# Reading an Antibody Interface, One Variant at a Time

The target was a baseplate protein, part of the assembly at the end of a phage tail. The stretch modelled here was:

Target: MAEDHDFLGKGWKYPMTERTKKSEAGGEDSIAQSILIIIGTMKGERVMRPRFGCDIHKIIFELKNKRTYHTAERYVREALEEWEPRIGNIKVKATPDPDQDSRINISIDYTVIDTNTQRNLVYPFYISG

The binder was an antibody Fv, a heavy variable domain (H:) paired with a light one (L:). Positions were counted straight along each chain, not in an antibody numbering scheme.

Starting design: VH: QVQLQESGAEVMKPGASVKISCKATGYTYTLRIIEWMKQRPGGGLEYIGEIDIEDGDAYYNEKFKGKATFTADTSSNTAYMQLSSLTSEDSAVYYCARLPTRLHYWGQGTTLTVSS VL: DIELTQSPATLSVTPGDSVSLSCRASQSIDNKLHWYQQKSHEPPRLLIKYANTRLSGIPSRFSGSGSGTDFTLSINSVETEDFGMYFCGQFGGAVYTFGGGTKLEIK

Backbone model:
Amino acid sequence: MAEDHDFLGKGWKYPMTERTKKSEAGGEDSIAQSILIIIGTMKGERVMRPRFGCDIHKIIFELKNKRTYHTAERYVREALEEWEPRIGNIKVKATPDPDQDSRINISIDYTVIDTNTQRNLVYPFYISG
Amino acid sequence: QVQLQESGAEVMKPGASVKISCKATGYTYTLRIIEWMKQRPGGGLEYIGEIDIEDGDAYYNEKFKGKATFTADTSSNTAYMQLSSLTSEDSAVYYCARLPTRLHYWGQGTTLTVSS
Amino acid sequence: DIELTQSPATLSVTPGDSVSLSCRASQSIDNKLHWYQQKSHEPPRLLIKYANTRLSGIPSRFSGSGSGTDFTLSINSVETEDFGMYFCGQFGGAVYTFGGGTKLEIK
């Protein structure tokens, strides 16, 4: 109940055909979840699929500079291009968090190919530097 | 069938500037990043840098800062590289490419000859 | 920057021979090593990505192995169409780097 974020439980009505709208929202949430899993998985972490994941975890001890941000952007873009075929038009931008020295905000713009929907996701990445 | 079409060969004098183009065609979905490489005669490839053709965001190999400048025309899906203050060391074949995850397309190359 | 050193510089063989080309990285690049073939007056052609993954359409006589710093491209039973230059390239950092190449030529 408190952990159930189904908008039906909040007194809202579906404005269109419920199945069609719910199917589209569910599919896009599945893609967003896949993106988070891909970025959050260190390559080699899955014994049966050692290439699955993202190399961004390799920069956890690097200096915070333009070269490091570019490397992060490249690692995330490459991982999503390899492991999430349902998206295209990927833009990744890594910026330091203005309030937290150890945090890099990874902004990901993408298009869901099947629906031609523009989406954005921000992934916080923590660096020890 | 993605194709990268570069502009034609150039012969330039020292001190001049040249602008090389790379037009991407055959995309089903927009490819944003175009990489640029240099290959001197008998030599290996050197990475110059890359540009996002949708927003012009660019990254340069430090070795080529001040030598190369990237621009793009989003509406024509074309990337440009300007090489300034040319010397004989700039004589090479220049490639635009999209490397290597699921995309491995290369332009045909632009030969630049710098001679007096 | 990560330096890639290829050896030998030239490899002279007869069609039908089997050969191995070496690429060594100045520091570990895990499996992020890629192999290219280049014929005269042509752009590079990607053969093998991530050390050992052959691209679709590349003949099975080409194979790659290695990880970390030492990588090998093997060609079983060289054919006449295989003569040309071979480069390794790596993309594991902010700057891409390539080896100086190995020329595979007819003996």

The site on the target was rich in charge. A helix carried the basic residues K58, K66, R67, R74 and R77, the acids E78, E81 and E82, and also H70, T71 and Y75. Beside it lay a strand with K91 and K93, and loops holding K43, R51, D55 and N89. In the starting design, acids in CDR-H2 faced many of the basic residues, and the light chain covered the helix and the loop around D55.

Every structure and every outcome below was calculated by computer; none was measured in a laboratory. Each variant was built on the current lead, which at first was the starting design.

## 1. Substitutions at H:33, L:31 and L:95

Flagging I to Y at position H:33, N to D at L:31 and V to P at L:95: probably tighter than the current lead, so this variant took its place. H:I33, in CDR-H1, had rested against target R77; H:Y33 reached both R77 and K91. In CDR-L1, L:D31 came close to target D55, an unfavorable pairing of like charges. In CDR-L3, L:P95 gained contact with R67. Nearby, H:E35 formed salt bridges with R74 and R77, while three hydrogen bonds to R74 from other binder residues disappeared. A likely contributor was the tyrosine ring, which can sit well against basic side chains, but the three substitutions were not separated.

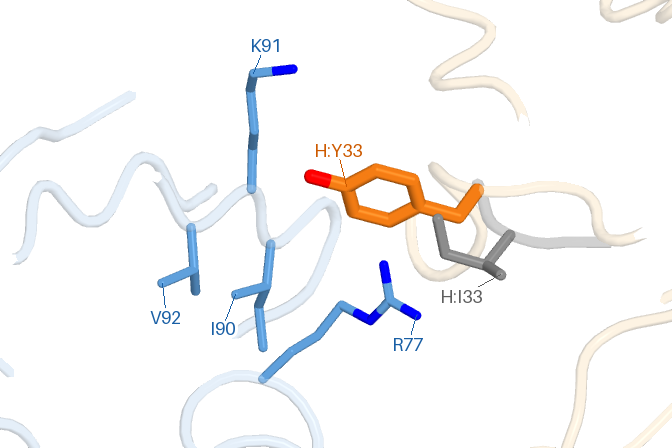
Close-up of I to Y at position H:33 with target residues R77, I90, K91 and V92; the old side chain is gray, the new one orange and the target's residues blue. The close-ups each come from a single predicted structure, whose polar contacts are dashed; the discussion ignores those that don't recur across predictions.

## 2. Substitutions at H:32, H:59 and H:99

For binding to the target, R to K at position H:32, Y to Q at H:59 and L to S at H:99 were together predicted to be strongly detrimental, and the current lead stayed. In the lead, H:R32 in CDR-H1 hydrogen-bonded to the backbone of target N89 and lay against N89 and K91. H:Y59 in CDR-H2 covered H70, and H:L99 in CDR-H3 made only slight contact with R74. The variant could not be placed reliably on the target, so its new contacts cannot be read. Lysine keeps arginine's charge but offers fewer hydrogen-bonding groups, which may have mattered.

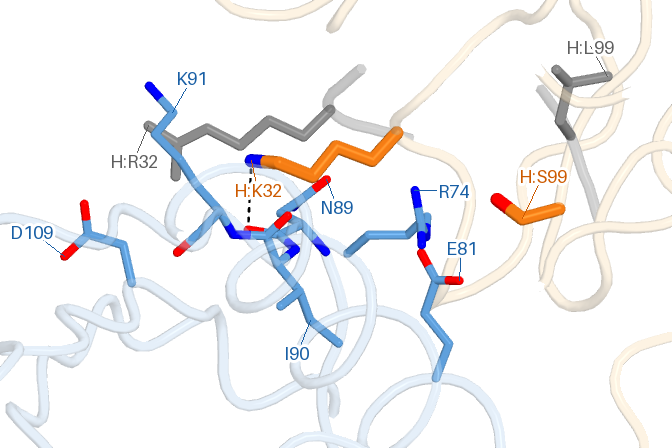
Close-up of R to K at position H:32 and L to S at H:99, with target residues including R74, N89 and K91.

## 3. Substitutions at H:99, L:30 and L:96

L to I at position H:99, D to E at L:30 and Y to I at L:96 were together expected to leave binding about as it was, so the current lead stayed. L:E30, in CDR-L1, kept the salt bridge to target K58 and stayed near the like-charged D55. In CDR-L3, L:I96 held its contact with R74 but lost the one with H70. H:I99 had no lasting contact. Small gains and losses elsewhere left no clear winner, perhaps because the acid at L:30 kept its charge.

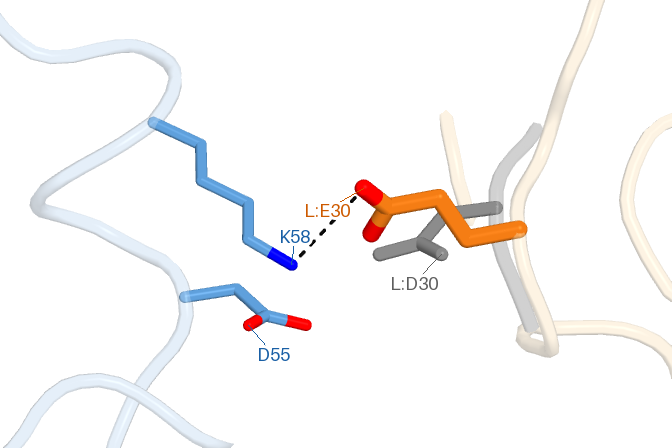
Close-up of D to E at position L:30 with target residues D55 and K58.

## 4. Substitutions at H:100 and L:32

Here's my read on P to A at position H:100 with K to Y at L:32: probably a gain in affinity, and this variant became the current lead. L:K32, in CDR-L1, had paired with target D55 but also sat near K43, another positive charge. L:Y32 hydrogen-bonded to both K43 and D55 and kept its contact with D55 and Y75. H:100, in CDR-H3, touched the target only lightly before and after. Removing a positive charge from beside K43 probably helped, although H:E35 lost its salt bridge with R77 and the two substitutions were not tested apart.

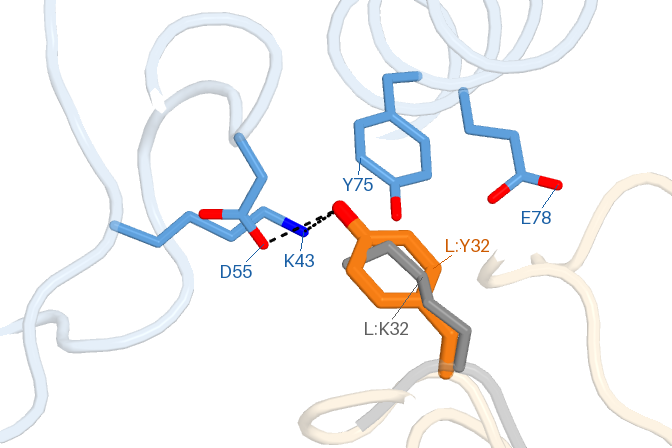
Close-up of K to Y at position L:32 with target residues K43, D55, Y75 and E78.

## 5. Substitutions at H:54, L:32 and L:91

E to A at position H:54, Y to P at L:32 and F to L at L:91 were together predicted to render the binder far less potent at binding the target, and the current lead stayed. H:E54, in CDR-H2, had hydrogen-bonded to target N89; H:A54 made no steady contact. L:P32 lost everything L:Y32 had made with K43, D55 and Y75, and L:L91, in CDR-L3, kept only a trace of the ring's contact with R74. The salt bridge from H:E35 to R74 went too. Smaller, less polar side chains probably left the site underfilled, though blame cannot be divided.

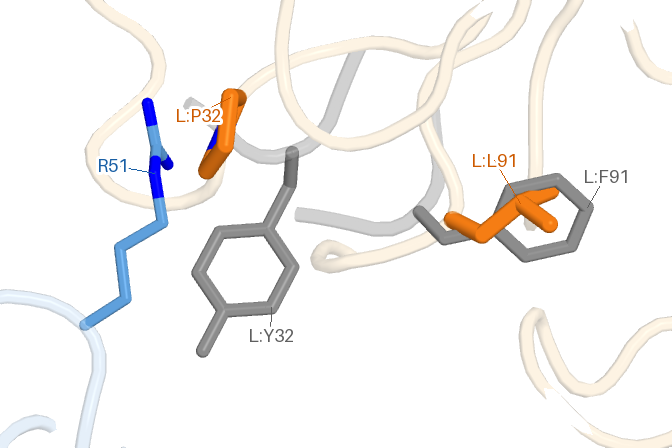
Close-up of Y to P at position L:32 and F to L at L:91 with target residue R51, the old binder laid onto the new pose.

## 6. Substitutions at H:27 and L:96

Flagging Y to F at position H:27 with Y to W at L:96: probably indistinguishable from the current lead, which stayed. H:Y27, in CDR-H1, had only grazed target I113, and H:F27 had no steady contact. L:Y96 had hydrogen-bonded to H70 and lain against H70 and R74; L:W96 gave up that bond but spread over H70, T71 and R74. The larger ring may have made up for the lost polar contact.

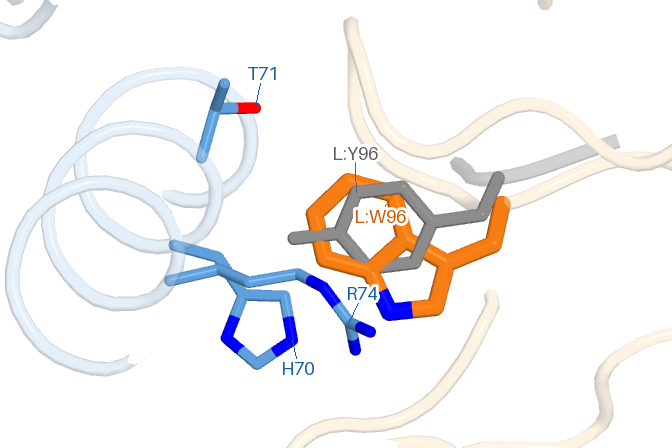
Close-up of Y to W at position L:96 with target residues H70, T71 and R74.

## 7. Substitutions at H:102 and L:96

For binding to the target, R to K at position H:102 with Y to F at L:96 was predicted to be neutral, and the current lead stayed. H:R102, in CDR-H3, had hydrogen-bonded to the backbone of target E81; H:K102 only grazed E81 and E82. L:F96 lost the hydrogen bond to H70 but still covered H70 and R74. The retained aromatic ring probably preserved much of what L:96 contributed.

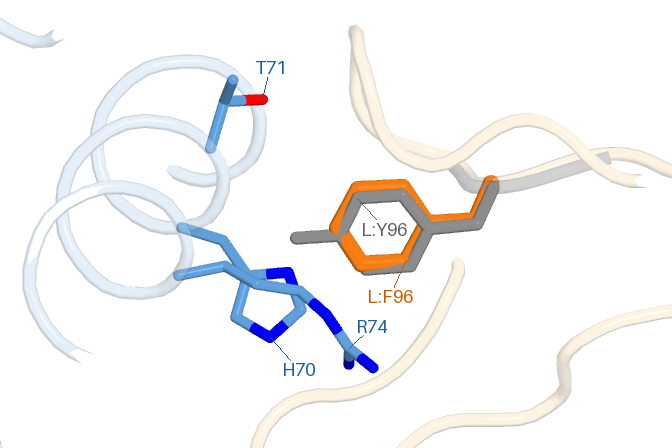
Close-up of Y to F at position L:96 with target residues H70, T71 and R74.

## 8. Substitutions at H:57 and L:96

D to E at position H:57 with Y to N at L:96 was expected to weaken binding, so the current lead stayed. H:E57, in CDR-H2, kept both salt bridges, to target K91 and K93, and even gained contact with K93. L:N96 lost its hold on H70 and had only a slight touch on R74. The contacts therefore point toward L:96, where a small polar side chain replaced a ring, but the pair was not split.

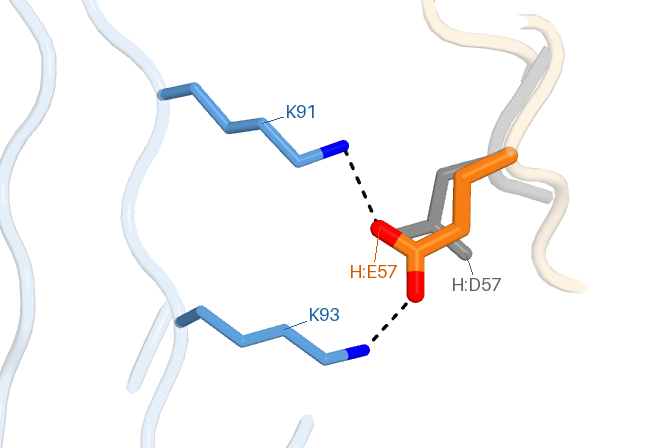
Close-up of D to E at position H:57 with target residues K91 and K93.

## 9. Substitutions at H:33 and L:32

Here's my read on Y to V at position H:33 with Y to F at L:32: probably a large loss in affinity, and the current lead stayed. H:Y33 had covered target R77 and K91 and hydrogen-bonded to the backbone of V92, while L:Y32 had bonded to K43 and D55. No trustworthy placement emerged, so the new contacts are unknown. Both substitutions removed a hydroxyl group, and valine also removed a ring, which is a plausible cause.

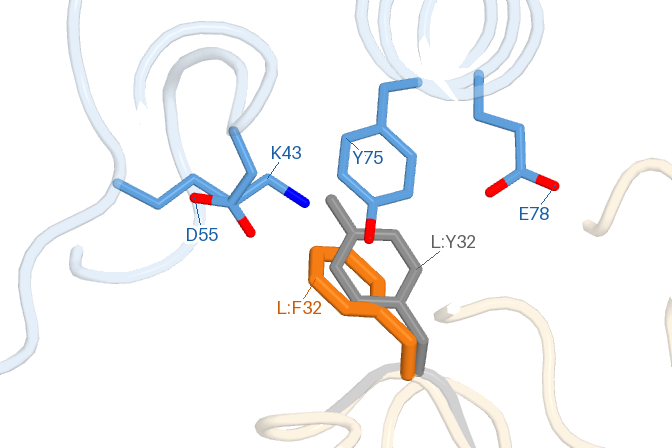
Close-up of Y to F at position L:32 with target residues K43, D55, Y75 and E78, the variant laid onto the earlier design's pose.

## 10. Substitutions at H:33 and L:32

Y to I at position H:33 with Y to K at L:32 was predicted to render the binder less potent at binding the target, and the current lead stayed. H:I33 kept contact with target R77 but lost K91 and the bond to the V92 backbone. L:K32 regained a salt bridge with D55, but again sat near K43. Salt bridges from H:E35 and H:E50 to R74 were lost as well. The smaller side chain at H:33 and the like charges at L:32 both probably hurt.

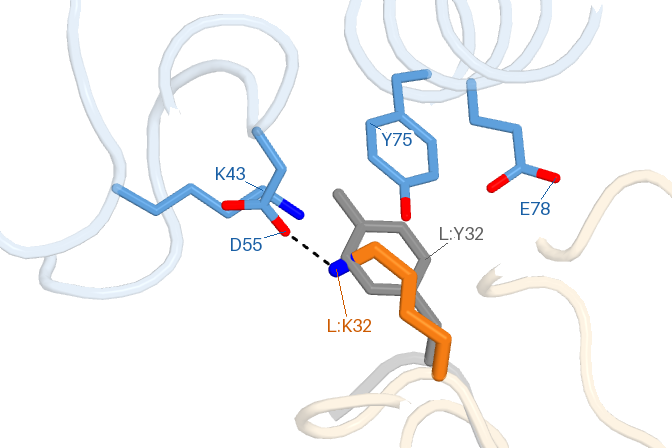
Close-up of Y to K at position L:32 with target residues K43, D55, Y75 and E78.

## 11. Substitutions at H:50 and L:92

Flagging E to Y at position H:50 with G to T at L:92: probably much looser than the current lead, which stayed. H:E50, in CDR-H2, had made salt bridges with target R74 and R77 and a hydrogen bond to H70; H:Y50 merely brushed all three. L:G92, in CDR-L3, had given a backbone hydrogen bond to Y75, which L:T92 lost. Replacing an acid between two arginines with a neutral residue was the likelier main cause, though this remains an inference.

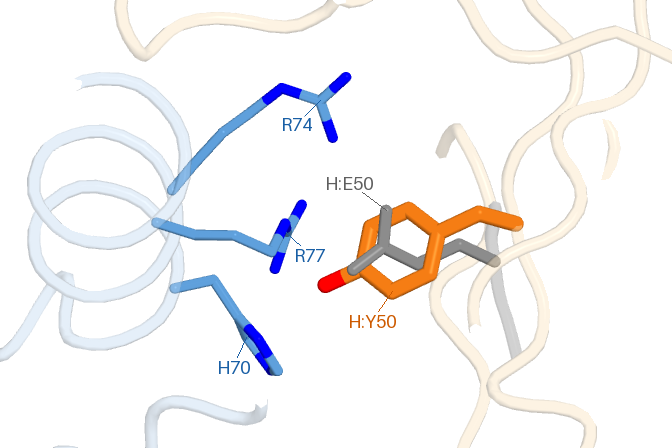
Close-up of E to Y at position H:50 with target residues H70, R74 and R77.

## 12. Substitutions at H:55 and L:49

For binding to the target, D to Y at position H:55 with K to H at L:49 was predicted to be strongly detrimental, and the current lead stayed. H:D55, in CDR-H2, had formed a salt bridge with target K91, and L:K49, in the framework, one with E82. The variant had no dependable pose, so nothing can be said of its contacts. Both substitutions weakened or removed a charge that matched the target, which may explain the fall.

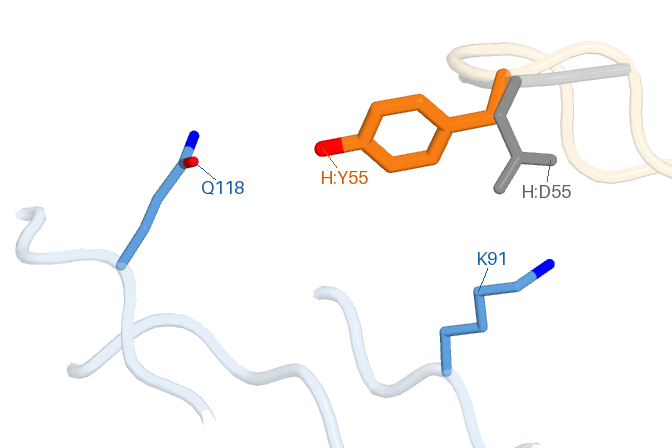
Close-up of D to Y at position H:55 with target residues K91 and Q118, the variant laid onto the earlier design's pose.

## 13. Substitutions at H:32 and H:35

R to H at position H:32 with E to Y at H:35 was expected to weaken binding greatly, so the current lead stayed. H:H32 only skimmed target N89 and I90, losing the bond to the N89 backbone and the contact with K91. H:Y35 exchanged a salt bridge with R74 for a hydrogen bond to R77. H:Y33, between them, also lost K91 and the V92 backbone. Losing an acid beside the arginines probably cost binding, as did the shorter reach at H:32.

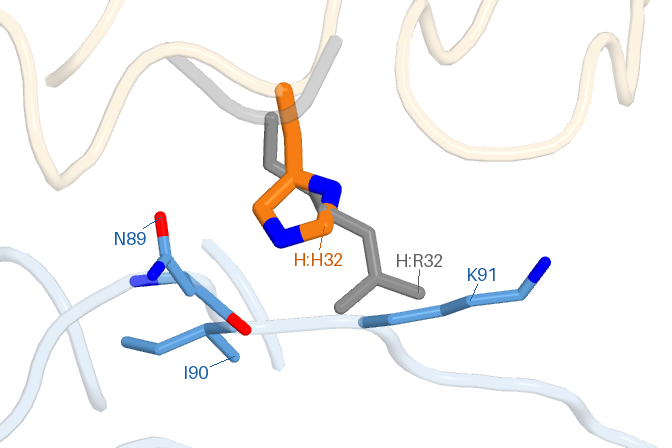
Close-up of R to H at position H:32 with target residues N89, I90 and K91.

## 14. Substitutions at H:32, L:32 and L:50

Here's my read on R to T at position H:32, Y to H at L:32 and Y to W at L:50: probably a large loss in affinity, and the current lead stayed. H:T32 kept contact with target N89 and bonded to the I90 backbone, but no longer reached K91. L:H32 kept D55 and Y75 but lost K43. L:W50, in CDR-L2, traded a hydrogen bond with E78 for contact with R51. Several polar contacts went at once, a probable cause that cannot be assigned to one position.

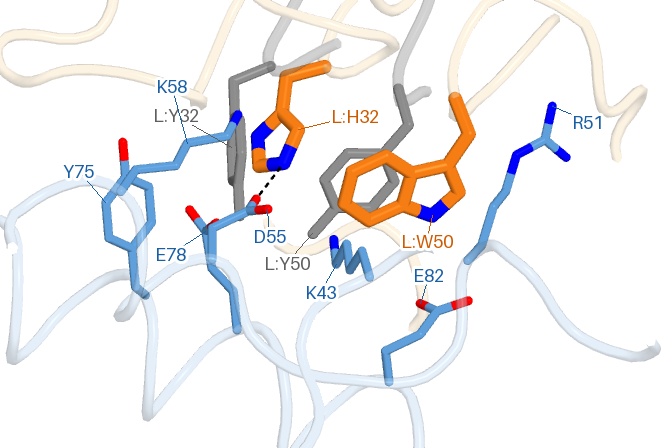
Close-up of Y to H at position L:32 and Y to W at L:50, with target residues including K43, R51, D55 and E78.

## 15. Substitutions at L:32 and L:93

Y to F at position L:32 with G to E at L:93 was predicted to render the binder less potent at binding the target, and the current lead stayed. L:F32 still lay against target D55 and Y75 but lost its hydrogen bonds to K43 and D55. L:E93, in CDR-L3, gained a salt bridge with R67, where L:G93 had only grazed T71. That gain did not rescue the variant; the lost hydroxyl at L:32 is one plausible reason.

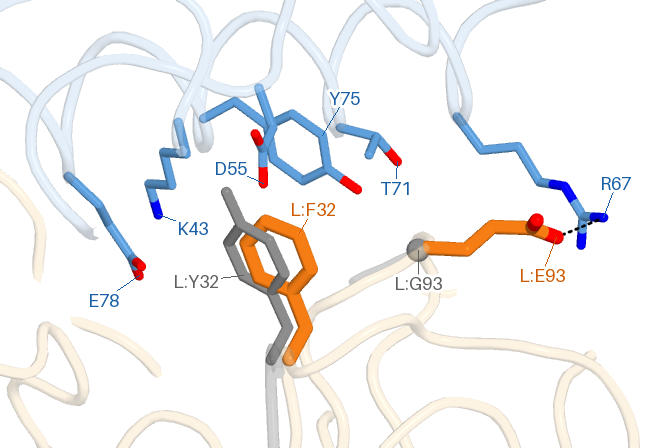
Close-up of Y to F at position L:32 and G to E at L:93, with target residues including K43, D55, R67 and Y75.

## The final lead

The best design overall was the variant from section 4, carrying H:Y33, H:A100, L:D31, L:Y32 and L:P95. It was predicted to bind far more tightly than the starting design.

Final design: VH: QVQLQESGAEVMKPGASVKISCKATGYTYTLRYIEWMKQRPGGGLEYIGEIDIEDGDAYYNEKFKGKATFTADTSSNTAYMQLSSLTSEDSAVYYCARLATRLHYWGQGTTLTVSS VL: DIELTQSPATLSVTPGDSVSLSCRASQSIDDYLHWYQQKSHEPPRLLIKYANTRLSGIPSRFSGSGSGTDFTLSINSVETEDFGMYFCGQFGGAPYTFGGGTKLEIK

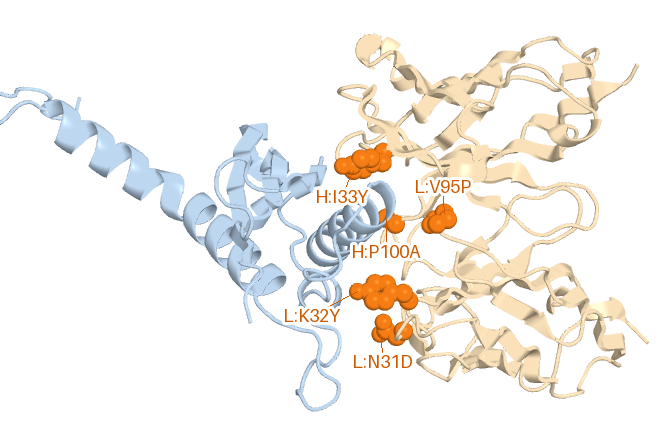
The whole final complex, with the target pale blue, the binder pale orange and the side chains that differ from the start shown as orange spheres.

## What this target wants from a binder

The predictions favored acids facing the target's basic surface: H:E35 and H:E50 toward R74 and R77, and H:D52, H:D55 and H:D57 toward K91 and K93. Neutral replacements at H:35, H:50 and H:55 all appeared in variants that fell sharply, though always with a partner. Glutamate at H:57 kept its salt bridges.

They also favored tyrosine at H:33, over R77 and K91, and at L:32, between K43 and D55. Isoleucine and valine at H:33, and proline, phenylalanine, lysine and histidine at L:32, all came in weaker variants, never alone. Arginine looked best at H:32, where lysine, histidine and threonine each accompanied a large loss.

Position L:96 was more forgiving: tryptophan, phenylalanine and isoleucine came in variants that held level, while asparagine came in a weaker one. H:102 seemed to accept lysine, and L:30 glutamate.

What to avoid, on this evidence, is removing acids that face the arginines and lysines, placing a positive charge beside K43, and trimming the side chains at H:33 or L:32. A new salt bridge, as at L:93, was no guarantee of a better prediction.